# Reshaping a nanobody against a bacterial ABM domain

A tryptophan sits on a β-strand of this target, a bacterial ABM domain-containing protein, just past a phenylalanine, a threonine and a leucine. That stretch, nearby strands and the chain's C-terminal tail made up the site for a nanobody. All structures here were modelled, so every effect on binding is a prediction rather than a measurement.

Target sequence: MEVFCVTVEYEGVRPSDNYTSFTLWATLEGARRALKQERKDILKKPGWSEDTIEADEDDRFSATIDEYYSESYNVTISKEPVHE

Starting nanobody: QVQLVESGGGLVQAGGSLRLSCAVSGRTSSTALLGWFRQAPGKEREFVATIVTIIDKTLYADSVKGRFTISRDTAKNMVFLQMNSLKIEDTALYYCAVAESAFGIILPRPESYDYWGQGTQVTVSS

Predicted structure:
């Protein structure tokens, strides 16, 4: 049996601003819906737009701002085996 | 009905190490997340580390990666946090937390956890 994990990674201007979050989903469809929501929420943030997108796939989204300092988001879906 | 008791806190010099323990007791139907959080005075409760039991995966806050290790002893119903290379910024009240479900929940958020201990104080001095 497998579950689907949506991972959000943010690399900020300062290392102290970096974060990673996880959500677990029973279905790939749920995970993809969650990824789409993360995409939408990221693109609403000041400075982020469709021009910042580097990958925009069903299972992966990434965006980068690299003007004066580099900032990036990376959202991925992975399949994980369930252990008992 | 789940009770969590933390222990192992104390005063330690910067650069030192400390090991926290959490005894999980009571009637548990399932435990999906076993985690550690911390709270410094005047700040919100902050994620430190969690174990996602059903996939045997650990997550760490970026501020503690490489310095802290979460582990568990399933037979004894214990959760541990090994803290190395301690910094003054690590000073906080450390909480053990448990969640019955991990699905659809943002794992670093305190709202994702159902049961909490009373906390154990860690104070890091220069």
């Amino acid at each position: 049996m497998e579950v689907f994990c949506v991972t959000v990674e943010y690399e900020g201007v300062r290392p102290s601003d970096n974060y990673t979050s996880f959500t677990l989903w029973a279905t790939l469809e749920g995970a993809r819906r969650a990824l789409k929501q993360e995409r939408k929420d990221i693109l609403k943030k000041p400075g982020w737009s469709e021009d910042t997108i580097e990958a925009d796939e069903d299972d992966r989204f990434s965006a980068t701002i690299d003007e004066y300092y580099s900032e990036s988001y990376n959202v991925t879906i992975s399949k994980e085996p369930v252990h008992e | 009905q789940v009770q969590l008791v933390e222990s192992g806190g104390g005063l330690v010099q910067a650069g030192g190490s400390l090991r926290l323990s959490c005894a999980v007791s009571g009637r548990t139907s399932s435990t999906a997340l076993l985690g550690w959080f911390r709270q410094a005075p005047g700040k919100e409760r902050e994620f430190v580390a969690t174990i996602v039991t059903i996939i045997d995966k650990t997550l760490y806050a970026d501020s503690v990666k490489g310095r802290f290790t979460i582990s568990r002893d399933t037979a004894k119903n214990m959760v541990f946090l090994q803290m190395n290379s301690l910094k003054i910024e690590d000073t906080a009240l450390y909480y053990c937390a448990v969640a019955e479900s991990a699905f659809g929940i943002i794992l670093p958020r305190p709202e994702s956890y159902d049961y909490w201990g009373q906390g154990t104080q860690v104070t890091v001095s220069s």

Numbering runs sequentially along each chain and follows no antibody scheme. At the start, the nanobody's CDR3 loop lay along target residues F22 to A26, while CDR2 reached the target's F22, L24, E80 and H83. Each mutant was compared with the reference, the best design up to that point. All changes were in the nanobody.

## 1. I55->M

I55 in CDR2 rested against the target's E80. Changing it to methionine was predicted to be deleterious. The mutant could not be placed reliably, so any explanation is tentative, but a flexible chain may fit less well here than branched isoleucine.

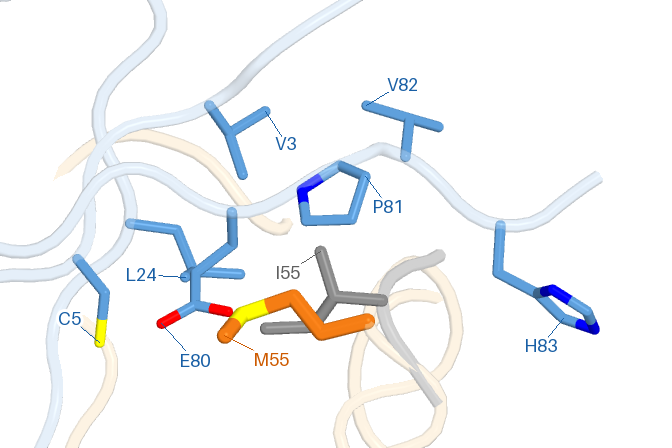
I55->M near target E80, V82 and H83, with the old side chain gray, the new one orange and target residues blue, as in all close-ups. In every panel, a dashed line is a polar contact in that particular model; the text follows the consensus of the predictions, so the two can differ.

## 2. G104->R

G104 in CDR3 formed a backbone hydrogen bond with the target's L24. With arginine there, the modelled interaction got weaker. No dependable pose emerged; a long, charged side chain may be hard to accommodate where the two backbones meet.

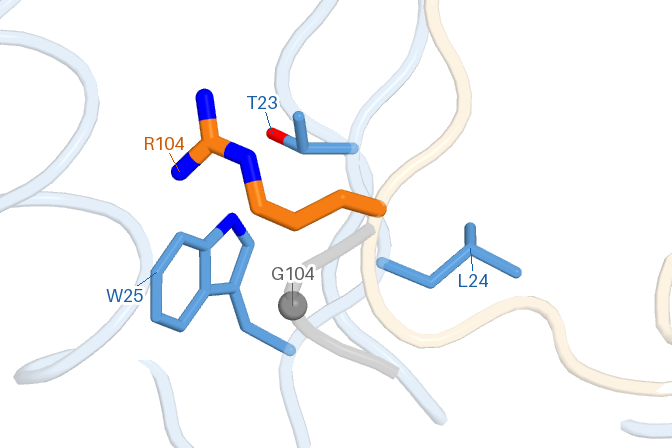
G104->R beside target T23, L24 and W25.

## 3. G104->M

The same glycine, backbone partner of target L24, became methionine. This too was predicted to diminish binding, and the pose was uncertain. Methionine is uncharged, which suggests that charge alone did not explain the arginine result.

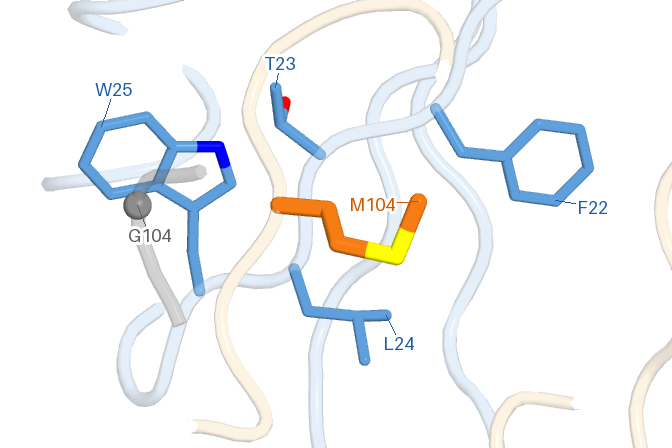
G104->M, overlaid on the reference pose, with target F22 to W25.

## 4. I54->L + I55->R + L59->N

In CDR2, I54 touched the target's L24 and bonded backbone to backbone with its H83, while I55 and L59 lay against target E80 and F22. The mutant was inferior by the score and had no trustworthy pose. Trading two hydrophobic side chains for polar ones may have cost packing, though the three changes could not be separated.

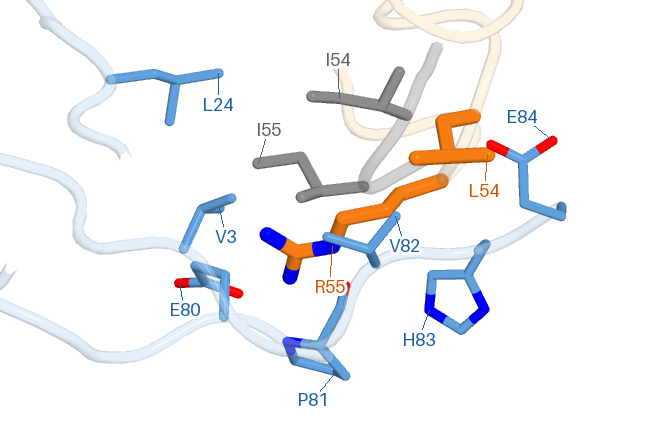
I54->L and I55->R, overlaid on the reference pose, near target V3, L24, E80 and H83.

## 5. F103->V

F103 in CDR3 nestled among the target's V3, L24, W25 and A26. Valine was predicted to destabilize the complex. The model settled on no clear pose, but valine is probably too short to span the patch that the ring covered.

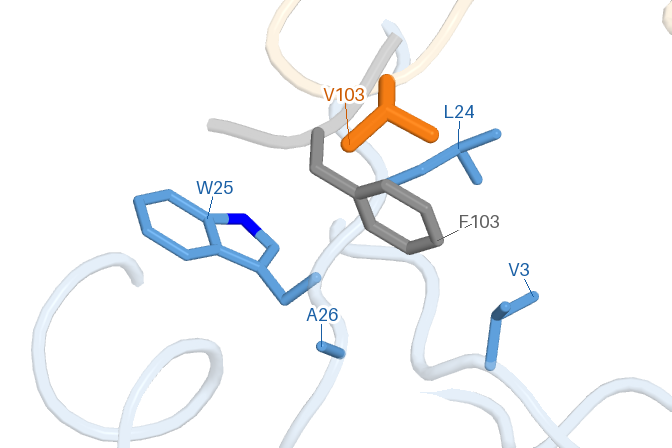
F103->V among target V3, L24, W25 and A26.

## 6. L107->F + P108->T

L107 in CDR3 met the target's F22 through both packing and a backbone hydrogen bond, and P108 only grazed target T20, S21 and F22. The pair was predicted to be neutral. F107 still leaned on target F22 but lacked the hydrogen bond, and T108 made no lasting contact. The larger ring may have offset the lost bond. The reference stayed as it was.

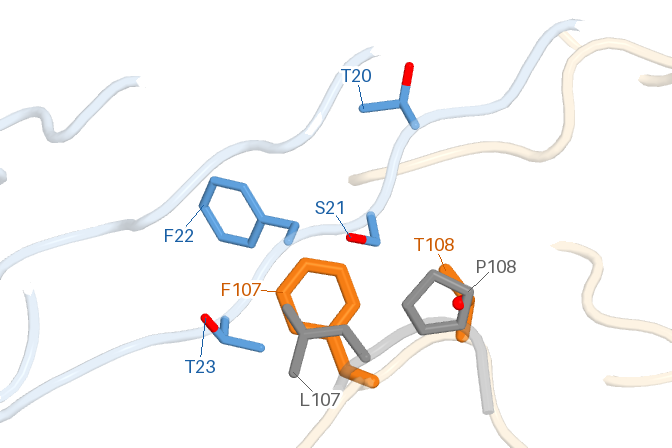
L107->F and P108->T along target T20 to T23.

## 7. G104->P + I106->Y

G104 supplied a backbone bond to target L24, and I106 lay on target T23. The modelled interaction got stronger, and this mutant became the reference.

P104 packed against the target's W25, and Y106 stayed on its T23. The neighbouring nanobody residue, I105, took over the backbone bond to target L24 and also packed on it, while K57 in CDR2 lost touch with target F22. Proline restricts the backbone and sits well against aromatic rings, so it may have shaped the loop as arginine and methionine could not. The tyrosine's share of the gain was unknown.

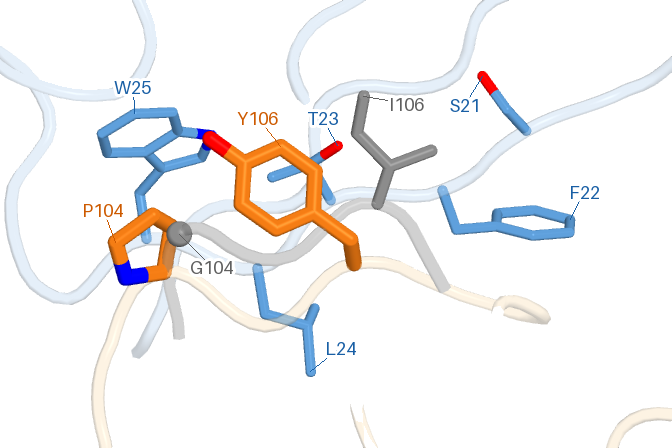
G104->P and I106->Y along target S21 to W25.

## 8. I54->T + Y106->L + L107->M

I54 and L107 held backbone bonds to the target's H83 and F22, with L107 also packing on F22 and Y106 on target T23. The combination was predicted to be strongly deleterious. Both loops had been altered and no reliable pose remained, so the cause could not be located.

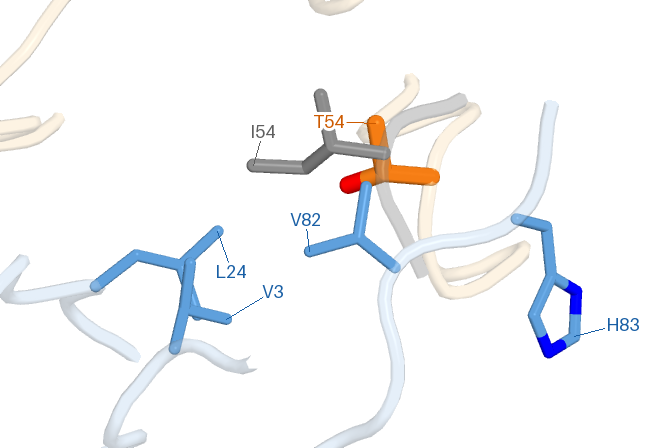
I54->T near target V3, L24, V82 and H83.

## 9. L59->Y + Y106->T + P108->N

By now L59 only brushed the target's F22, Y106 rested on its T23, and P108 had no regular partner. These changes were predicted to boost binding greatly, and all three passed into the new reference.

Y59 packed on target F22, and T106 hydrogen-bonded to target T23. N108 bonded to the backbone of target T20 and F22 and lay against S21. In CDR2, V52 gained contact with target L24, and I55 reached target V82 and bonded to H83, which the nanobody's D56 no longer packed on. The chemistry appeared well matched: ring against ring, hydroxyl against hydroxyl, and an amide that could both donate and accept hydrogen bonds along a strand. No single change could be given the credit.

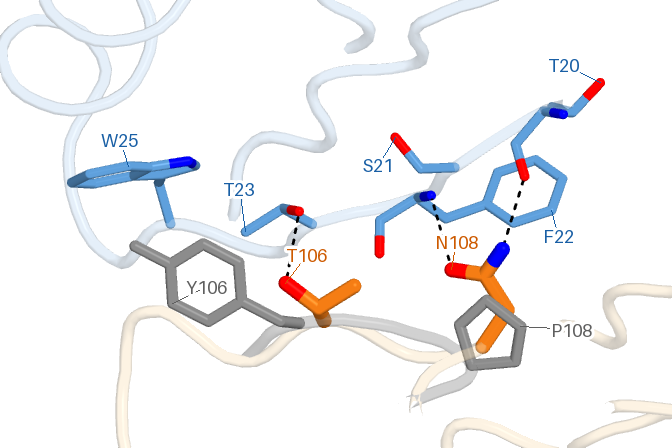
Y106->T and P108->N along target T20 to T23 and W25.

## 10. D56->L + F103->M + P104->F

D56 in CDR2 skimmed the target's H83, F103 covered the patch around target V3 and W25, and P104 sat on that tryptophan. The modelled interaction got much weaker.

The nanobody shifted. L56 packed on target H83, but M103 found no stable partner and F104 landed on target T23. Nanobody V52 and I55 left target L24 and V82 for F22 and C5. Replacing both rings beside the tryptophan probably dislodged CDR3, and the new contacts did not compensate.

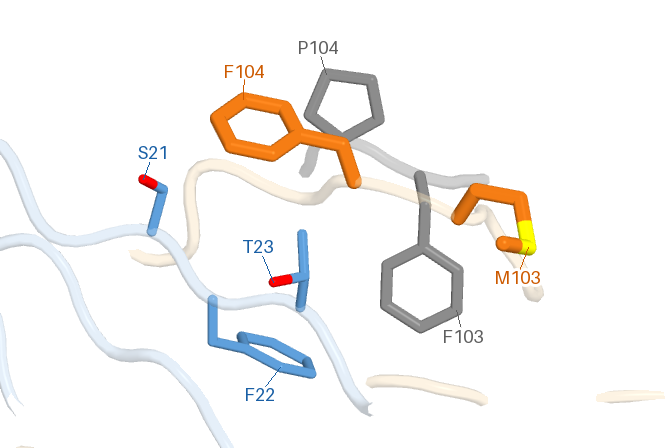
F103->M and P104->F near target S21, F22 and T23, with the reference nanobody overlaid on the mutant's pose.

## 11. T31->I + Y59->L + P104->G

T31 in CDR1 had no consistent contact, whereas Y59 and P104 packed on the target's F22 and W25. The mutant was far inferior by the score.

I31 also stayed clear of the target, and L59 still touched target F22. G104 reclaimed the backbone bond to target L24, while nanobody I105 and V52 lost their contacts with that leucine. This reversal supported the idea that proline set the loop's alignment, although losing the tyrosine may also have mattered.

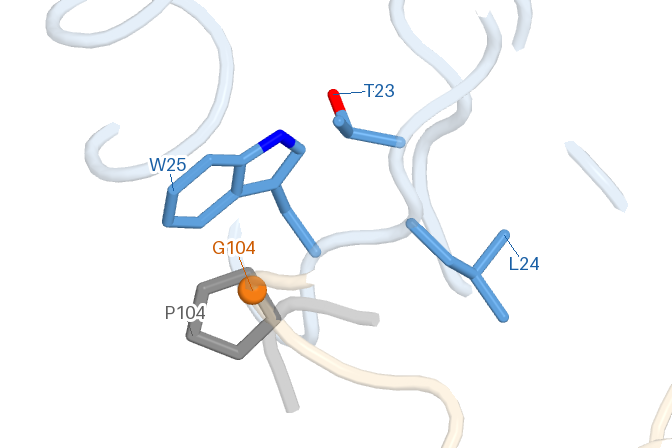
P104->G beside target T23, L24 and W25.

## 12. I54->Y

In the reference, I54 contributed just a backbone bond to the target's H83. Tyrosine was predicted to stabilize the complex, and the mutant became the reference.

Y54 kept that bond and added packing against target V3 and V82, although neighbouring I55 lost its own bond to target H83. Here the gain belonged to one change. The ring probably reached hydrophobic surface that isoleucine had left uncovered.

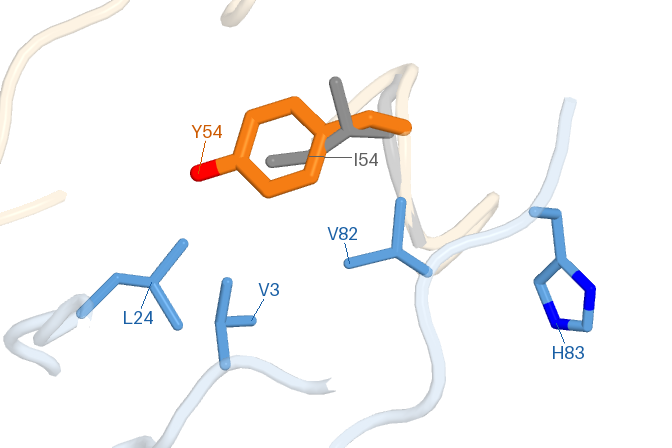
I54->Y among target V3, L24, V82 and H83.

## 13. Y59->H + F103->W + P104->Y

Y59 lay on target F22, F103 on target V3 and L24 to A26, and P104 on target W25. A large drop in binding was predicted, with no convincing pose. All three replacements were aromatic, so rings alone did not seem sufficient. Two bulkier neighbours in CDR3 may have crowded the site.

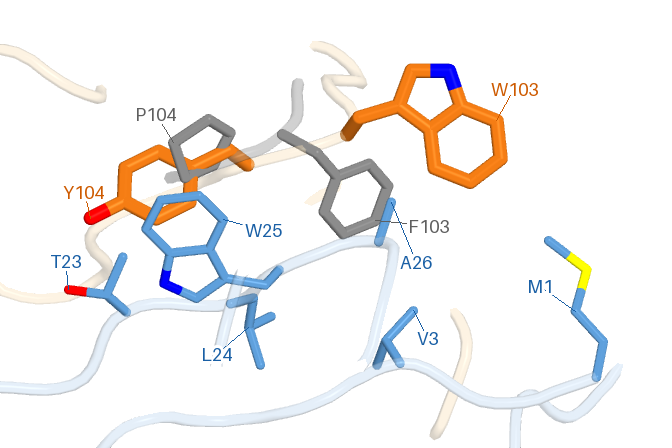
F103->W and P104->Y, overlaid on the reference pose, near target V3 and T23 to A26.

## 14. P104->S

P104, which packed on the target's W25, was changed alone. Serine was predicted to destabilize the complex severely, and the nanobody's placement became uncertain. Being small was apparently not enough: serine offers neither proline's backbone restraint nor its nonpolar ring.

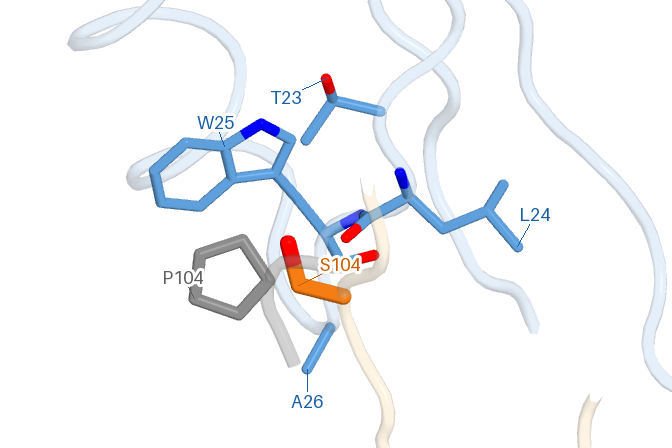
P104->S, overlaid on the reference pose, with target T23 to A26.

## 15. Y54->M + P104->D + N108->D

Y54 touched target V3, V82 and H83, P104 touched target W25, and N108 bonded to the backbone of target T20 and F22. The mutant scored far below the reference.

M54 and D104 kept the same partners, but D108 lost the hydrogen bonds, and nanobody T106 lost its bond to target T23. Aspartate's side chain cannot donate hydrogen bonds as asparagine's does, which may explain part of the loss. The missing proline probably contributed too.

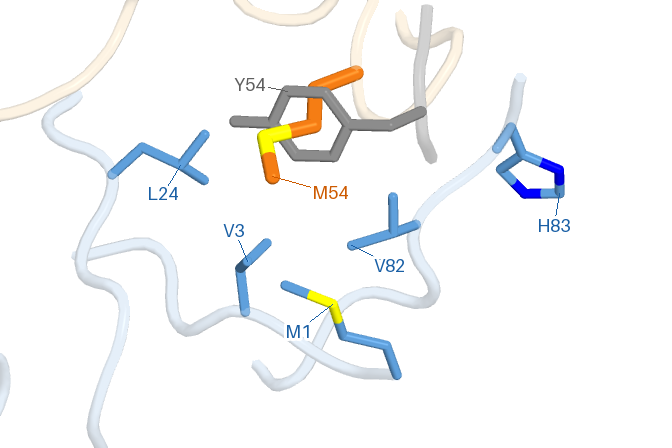
Y54->M near target V3, L24, V82 and H83.

## 16. Y59->R + F103->Q + N108->S

Y59 packed on target F22, F103 filled the patch beside target W25, and N108 bonded to the target's strand. The changes were predicted to diminish binding sharply.

R59 stayed on target F22 and formed a salt bridge with target E80. However, Q103 no longer reached target V3 or L24, and S108 scarcely met target S21. One new charge pair apparently could not replace the lost packing and hydrogen bonds.

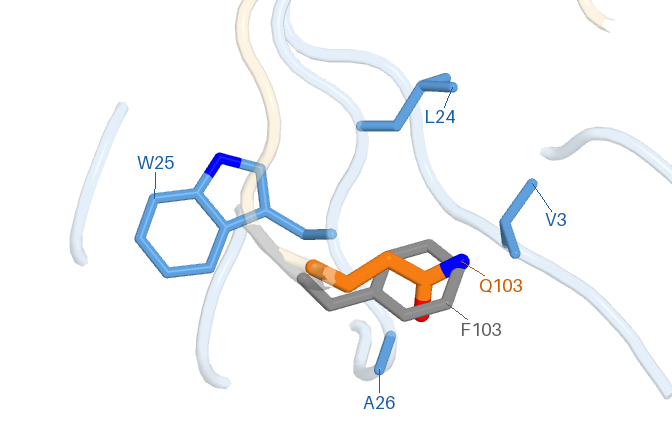
F103->Q among target V3, L24, W25 and A26.

## 17. K57->E + L107->I

K57 formed a salt bridge with the target's E80, while L107 packed on target F22 and L24 and bonded to the F22 backbone. This pair was predicted to be highly deleterious.

I107 preserved leucine's contacts, but E57 put a negative charge beside target E80. Nanobody Y54 and I55 slipped off target V82, and framework residue D62 lost a hydrogen bond to target T20. Repulsion was the likeliest cause, though it was not tested alone.

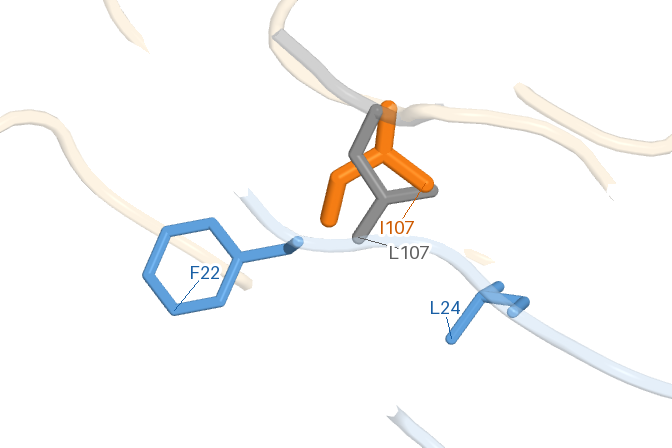
L107->I against target F22 and L24.

## 18. F103->T + I105->P

F103 spanned target V3 and L24 to A26, and I105 held a backbone bond to target L24. The modelled interaction got weaker. P105 retained a backbone bond and packed on that leucine, but T103 made no persistent contact. As with valine, a short side chain probably left the patch uncovered.

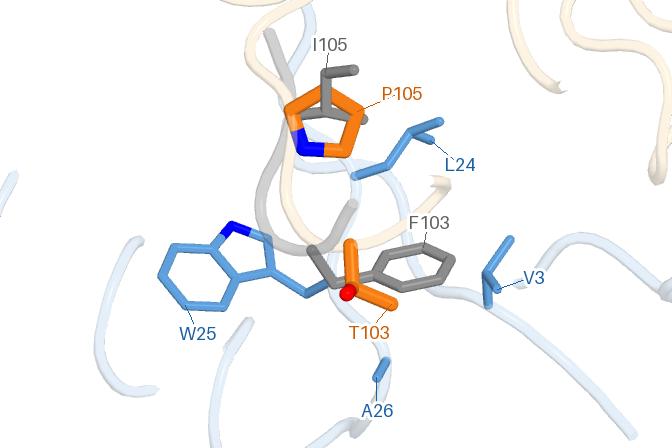
F103->T and I105->P near target V3, L24, W25 and A26.

## The resulting design

The best design was mutant 12, carrying I54->Y + L59->Y + G104->P + I106->T + P108->N relative to the start. It was far superior to the starting nanobody by the score, and its interface was modelled with confidence.

Final sequence: QVQLVESGGGLVQAGGSLRLSCAVSGRTSSTALLGWFRQAPGKEREFVATIVTYIDKTYYADSVKGRFTISRDTAKNMVFLQMNSLKIEDTALYYCAVAESAFPITLNRPESYDYWGQGTQVTVSS

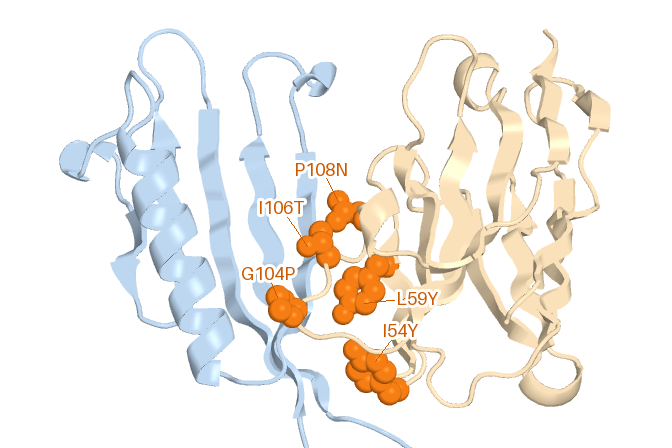
The final complex, with the target pale blue, the nanobody pale orange and the side chains that differ from the start as orange spheres.

## What the predictions favored

The predictions favored a CDR3 that followed the target's strand from T20 to A26. Nanobody F103 covered the hydrophobic patch at target V3, L24 and W25, with rigid P104 against the tryptophan. Nanobody I105 and L107 supplied backbone bonds to target L24 and F22, while the small polar T106 and N108 bonded to target T23 and the backbone of T20 and F22.

In CDR2, they favored an aromatic residue at 54 against target V3 and V82, isoleucine at 55, a positive charge at 57 facing target E80, and tyrosine at 59 on target F22. Of these, only the gain from Y54 came from a single change.

The changes to avoid were replacing F103 or P104, placing an acid opposite target E80, and giving up the amide of N108. The evidence was firmest at positions 103 and 104, where single replacements were predicted to weaken binding; the other warnings rested on combined changes.